Substitutions in a minibinder against a DUF4440 domain-containing protein

The target, a DUF4440 domain-containing protein from Actinomycetota: MNDTKQSAEDLAILAQLNNDYVHSDQFNDVQRFSEFLAEDFIVQTPGVTRNREEFLEYIAKPRPFKDLAVHDVNIRILSDVALIHARATYTMLDDGVHQEALYTDTYQKREGTWVCVAACAIAPGA

The starting binder, 91 residues: MLDFSDDFRERFLSAVFAAIEELRRGDGDPSNEDLDGYVRAYVRNPDYQSIFQTLLILARYGASEEDIRKAFAESWDRLEEWARRRERRRR

In silico complex, binder last:
Amino acid sequence: MNDTKQSAEDLAILAQLNNDYVHSDQFNDVQRFSEFLAEDFIVQTPGVTRNREEFLEYIAKPRPFKDLAVHDVNIRILSDVALIHARATYTMLDDGVHQEALYTDTYQKREGTWVCVAACAIAPGA
Amino acid sequence: MLDFSDDFRERFLSAVFAAIEELRRGDGDPSNEDLDGYVRAYVRNPDYQSIFQTLLILARYGASEEDIRKAFAESWDRLEEWARRRERRRR
């Protein structure tokens, strides 16, 4: 398998992992997250940092938003590390306010399998 | 608000590489949690922290200097574009 064909296969896998991340975040799919989050996973959101265990506990709780969707997805493979950049939109349940966040997720290929090692998001200013 | 000048861009990237060098000289193998605490000490503005953290994590996982520079350029340009769109919506 040449590098070009392997890169296309990796992009498809990473695109599916991004879809799985988004779906799991909206619908509390702790089991799916446990399958692709690395043991040393860390996530940064405004004002809060969580390790893998803290994040899985957080995801298990009712989500405070609906209609989570992602836009402008850009996947960059840098050898055995990859970045997924995207923009998320969602609606807060408590006040109906529409929100937007810019995120970057970092994946690493470990023993032939892509796992998520880090995620970070910034929210709209103000 | 956010500074996207070439001078600041270069200083930011230089700080990233200085931090990478400093972490390489330290004892132990810092966790991703340790890196996050380090990033927050280096960078006070949360909008820039995500770029700084991403690049340190890439370095921790063995990314080359060339790949770190590519990741920086992409992340910086995306943040700049997003920030400028946000300013237009606020006017």

The site consists mostly of target strands, which mix nonpolar residues such as I42, L78, V81, L83 and I122 with polar ones such as Q44, R76 and E100. Binder helices 2, 3 and 4 lie against them. All structures and outcomes here come from structure prediction, with no binding measured. Each round modifies the running best and is compared with it.

Round 1. L58F changes a helix 3 leucine that rests against target L78, V81 and L83. Predicted affinity falls sharply. The model no longer places the binder with confidence, so new contacts cannot be read. The rigid ring is probably too bulky here.

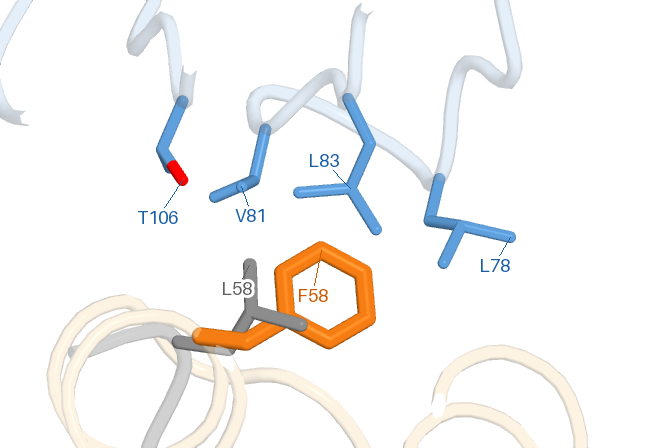
L58F beside target L78, V81, L83 and T106, with the old side chain gray, the new one orange and the target blue. Throughout, dashed lines are the polar contacts of just the one model drawn; the discussion ignores those that don't recur across predictions.

Round 2. Q49R replaces a helix 3 glutamine hydrogen-bonded to target Q44. Predicted affinity holds level, and Q49 stays. The arginine only grazes Q44, while binder Q53 picks up target C120. The original hydrogen bond seems dispensable.

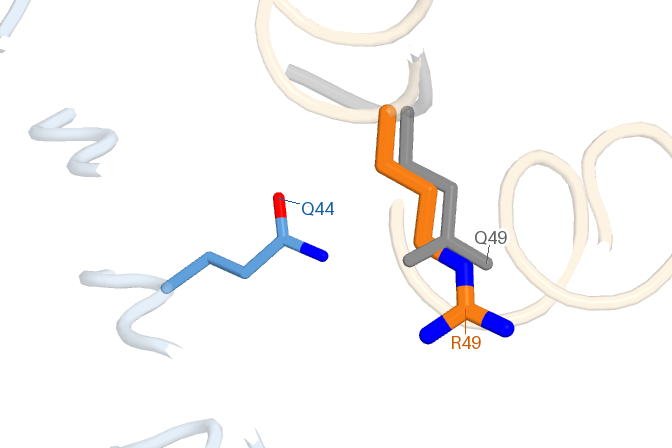
Q49R with target Q44.

Round 3. L58A shortens the leucine touching target L78, V81 and L83. This is computed to be unfavorable. Alanine hardly reaches V81, and new contacts from binder Q53 to target C120 and binder I57 to target T106 do not compensate. Alongside round 1, this suggests a space that leucine fills without crowding.

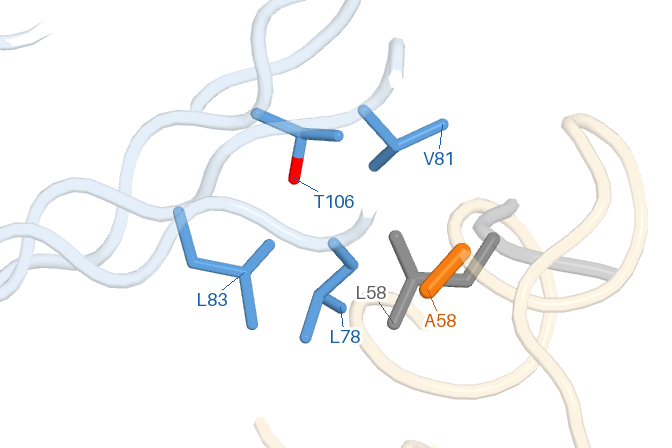
L58A among target L78, V81, L83 and T106.

Round 4. R85Y removes a helix 4 positive charge close to target R87, also positive. There is no predicted change, so R85 remains. Tyrosine leans on target E100 and hydrogen-bonds to it, while binder P46 and I57 meet target P46 and T106. The apparent repulsion may have cost little.

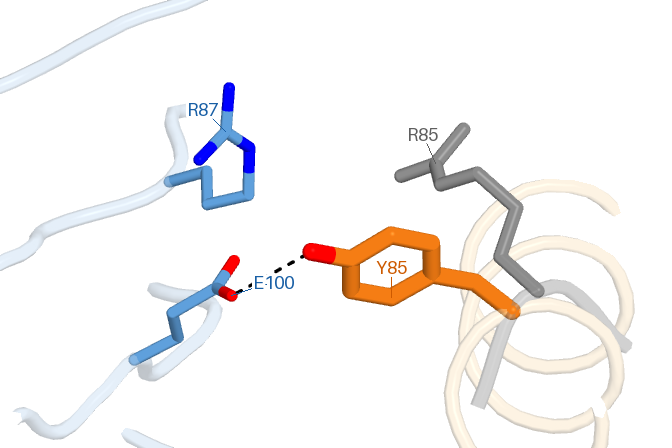
R85Y with target R87 and E100.

Round 5. R86Q alters a helix 4 arginine lying against target P124. Predicted affinity rises, making this the running best. Glutamine hydrogen-bonds to target E100, and binder I57, W82 and R85 gain contacts with target T106, A101 and R87, respectively. A shorter, neutral side chain may let this end of the helix settle more closely.

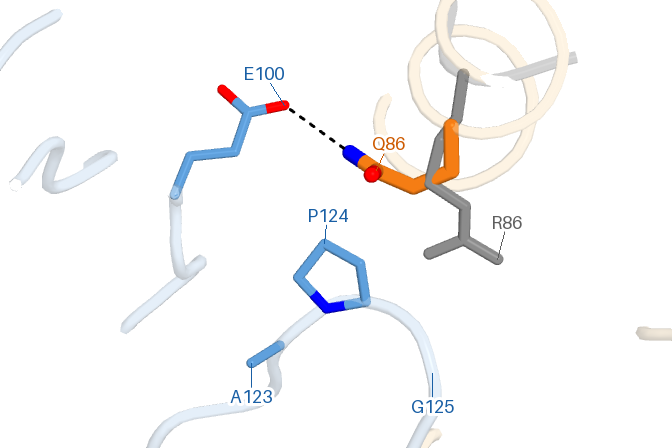
R86Q near target E100, A123, P124 and G125.

Round 6. D67E lengthens a helix 4 aspartate that touches target L78. The result is a predicted loss, and D67 is kept. Glutamate still touches L78, but binder D47 loses target I122 and binder W82 loses target E100 and A101. The extra methylene might shift the binder, though the local contact does not explain the result.

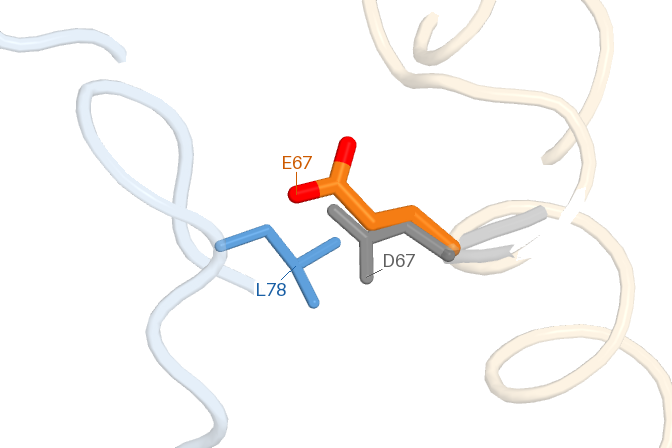
D67E next to target L78.

Round 7. Y61L replaces a helix 3 tyrosine that hydrogen-bonds to target D40 and R110 and lies against Q108 and V117. The substitution is computed to be favorable and joins R86Q in the running best. Leucine keeps the Q108 and V117 contacts, adds target V81, and hydrogen-bonds to Q108 through its backbone. Binder S50 and I57 lose target C120 and T106, and binder R60 nears the like charge of target R110. A compact nonpolar fit apparently outweighs these costs and the tyrosine's hydrogen bonds.

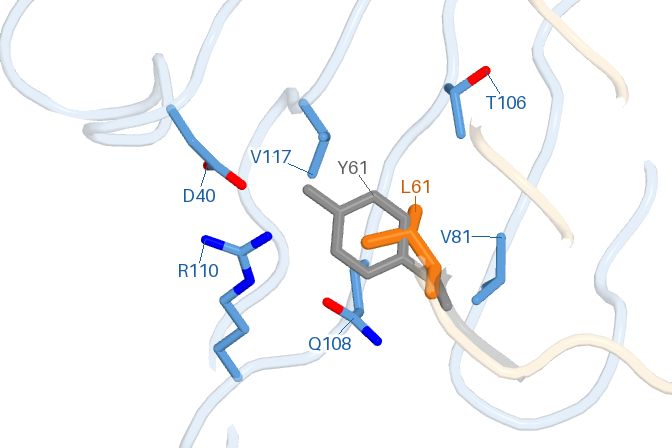
Y61L with target D40, V81, T106, Q108, R110 and V117.

Round 8. N32F changes a helix 2 asparagine that touches target I42 and hydrogen-bonds to the backbone of target D40. Predicted affinity is about the same, and N32 stays. The ring covers D40, I42 and V117, while binder R60 loses both its salt bridge to D40 and its proximity to target R110. Gains and losses may cancel.

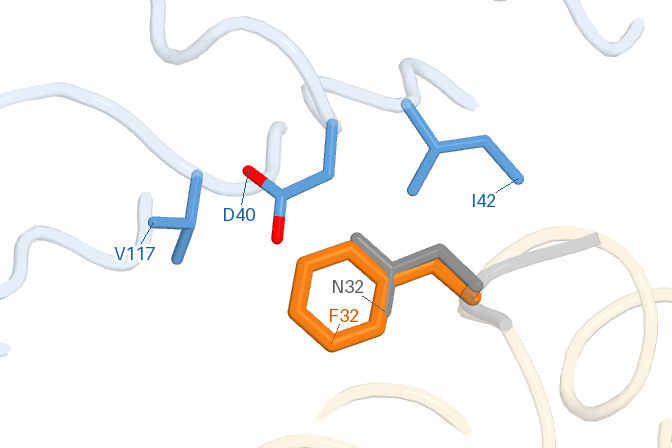
N32F against target D40, I42 and V117.

Round 9. Q53L swaps a helix 3 glutamine resting on target Q44 and C120. A predicted gain follows, so the running best now carries R86Q/Y61L/Q53L. Leucine touches the same pair, and binder S50 and I57 regain target C120 and T106. Binder R40 moves its hydrogen bond from target T49 to the G47 backbone, and binder R60 leaves target D40 and R110. Leucine probably suits the nonpolar C120 better and avoids burying an amide.

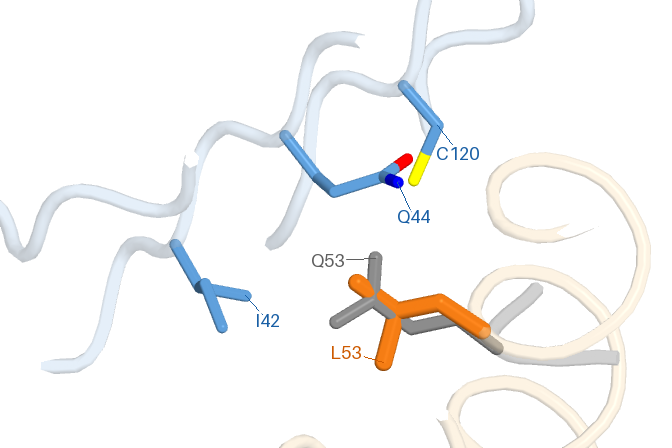
Q53L with target I42, Q44 and C120.

Round 10. L58R puts a charge in place of the leucine, which now mainly touches target L83. Predicted affinity falls steeply, and L58 is retained. Arginine reaches target V81 and L83, and helix 2 makes new contacts, but binder R40, I57 and W82 lose their links to target G47, T106 and E100. Burying a long, charged side chain in a nonpolar patch is the likely penalty.

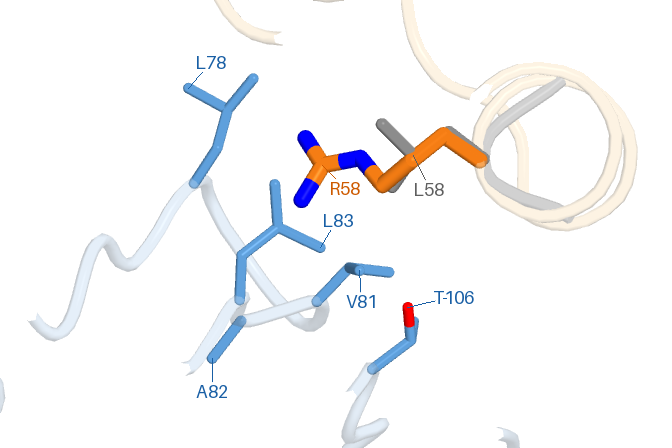
L58R among target L78, V81, A82, L83 and T106.

Round 11. E33R reverses the charge of a helix 2 residue that currently has no stable target contact. The computed effect is neutral, leaving E33 in place. Arginine forms a salt bridge with target E54, and hydrogen bonds around target Q44 to T49 rearrange. An exposed ion pair competes with water, which may explain why it adds nothing.

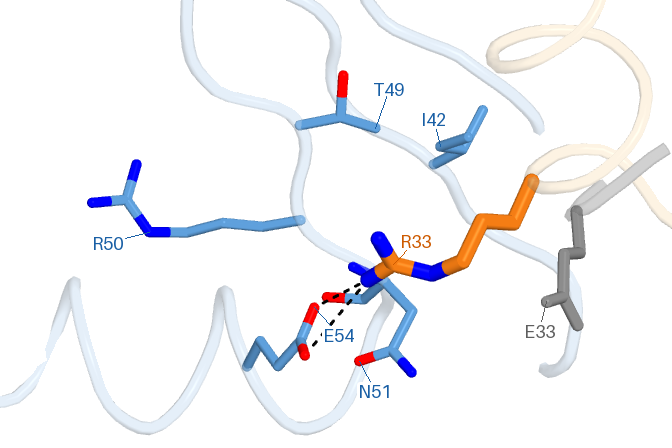
E33R near target I42, T49, R50, N51 and E54.

Round 12. A73D adds a charge at a helix 4 position with no lasting target contact. Predicted affinity is unmoved, and A73 stays. Aspartate finds no partner either, presumably because it is too far from the target.

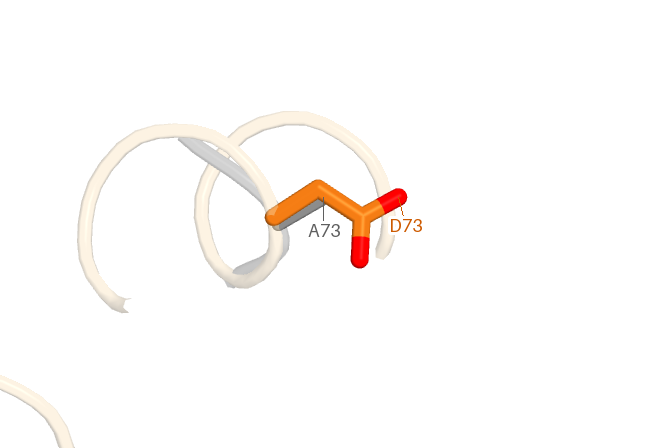
A73D, with no target residue close enough to draw.

Round 13. R89K exchanges a helix 4 arginine that now only brushes target H98, Q99 and E100. The model predicts no real difference, so R89 stays. Lysine keeps the charge and the same faint contacts.

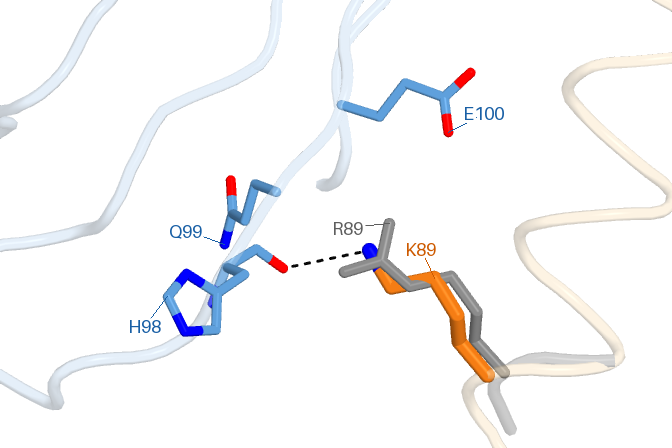
R89K with target H98, Q99 and E100.

Round 14. E74I replaces a helix 4 glutamate that lies along target R76, forms a salt bridge with it, and hydrogen-bonds to target H85. Predicted affinity stays level, and E74 is kept. Isoleucine rests against both residues, so nonpolar contact may make up for the polar bonds.

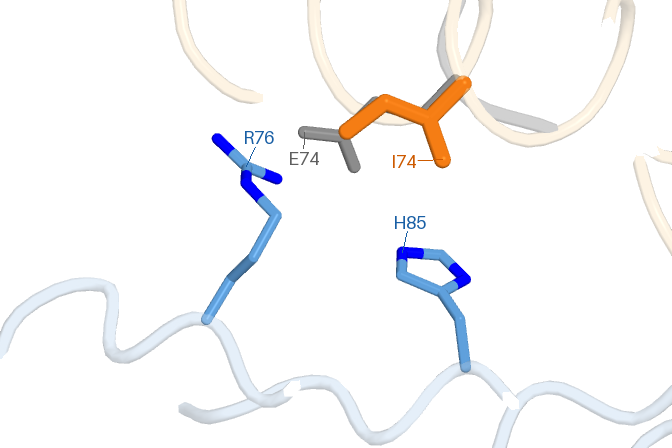
E74I beside target R76 and H85.

Round 15. R89H puts a ring in place of the arginine skimming target H98, Q99 and E100. This is computed to be neutral and is not carried forward. Histidine just reaches E100, suggesting that the other two contacts contribute little.

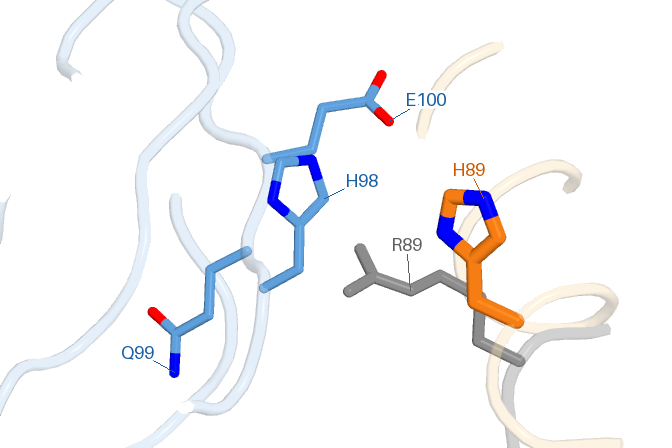
R89H near target H98, Q99 and E100.

Round 16. R89Q removes the charge from that same lightly engaged arginine. There is neither a predicted gain nor a loss, and R89 remains. Glutamine only grazes target E100. With lysine, histidine and glutamine all tolerated, the position appears peripheral.

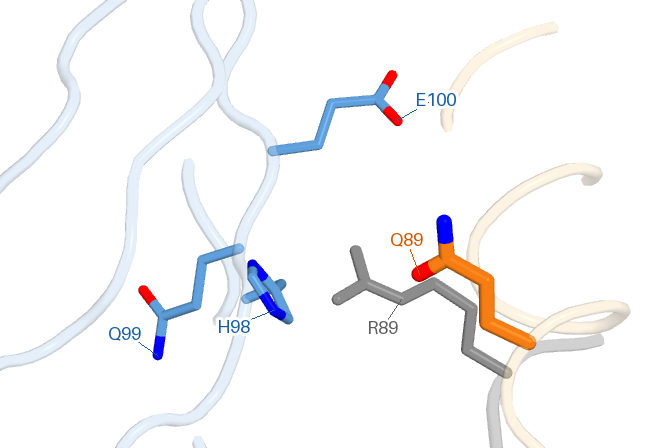
R89Q alongside target H98, Q99 and E100.

Round 17. E74F substitutes an aromatic ring for the glutamate bonded to target R76 and H85. Predicted affinity is essentially unchanged, so E74 stays. Phenylalanine lies against target N74 and H85. As with isoleucine, surface contact seems able to stand in for the salt bridge.

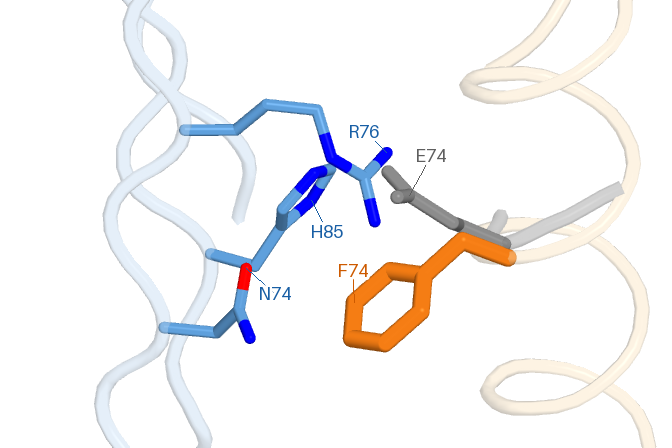
E74F with target N74, R76 and H85.

The best design overall is Q53L/Y61L/R86Q, with a confidently modelled interface and a large predicted gain over the start: MLDFSDDFRERFLSAVFAAIEELRRGDGDPSNEDLDGYVRAYVRNPDYQSIFLTLLILARLGASEEDIRKAFAESWDRLEEWARRQERRRR

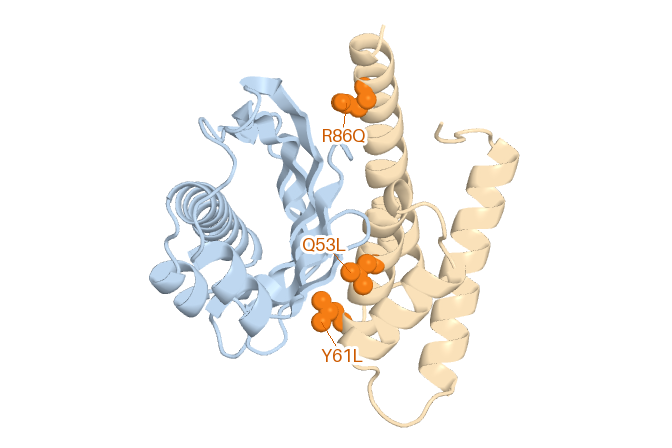
The whole final complex, with the target pale blue, the binder pale orange and side chains that differ from the start as orange spheres.

For this target, the predictions favor medium-sized aliphatic side chains along binder helix 3: L53 against target Q44 and C120, L58 against target L83, and L61 against target V81. Position 58 is the most sensitive one tested, with aromatic, very small and charged replacements all to be avoided.

On helix 4, the predictions favor aspartate over glutamate at 67 and glutamine over arginine at 86, although Q86 has no steady contact in the final model. Binder I57 (on target T106 and A118), R78 (around target H85 and T104) and W82 (across target L102 and I122 to P124) also carry the modelled interface, but none was varied. Binder positions 32, 33, 49, 73, 74, 85 and 89 tolerate the substitutions tried, and an added salt bridge or hydrogen bond at 33 or 85 brings no predicted gain.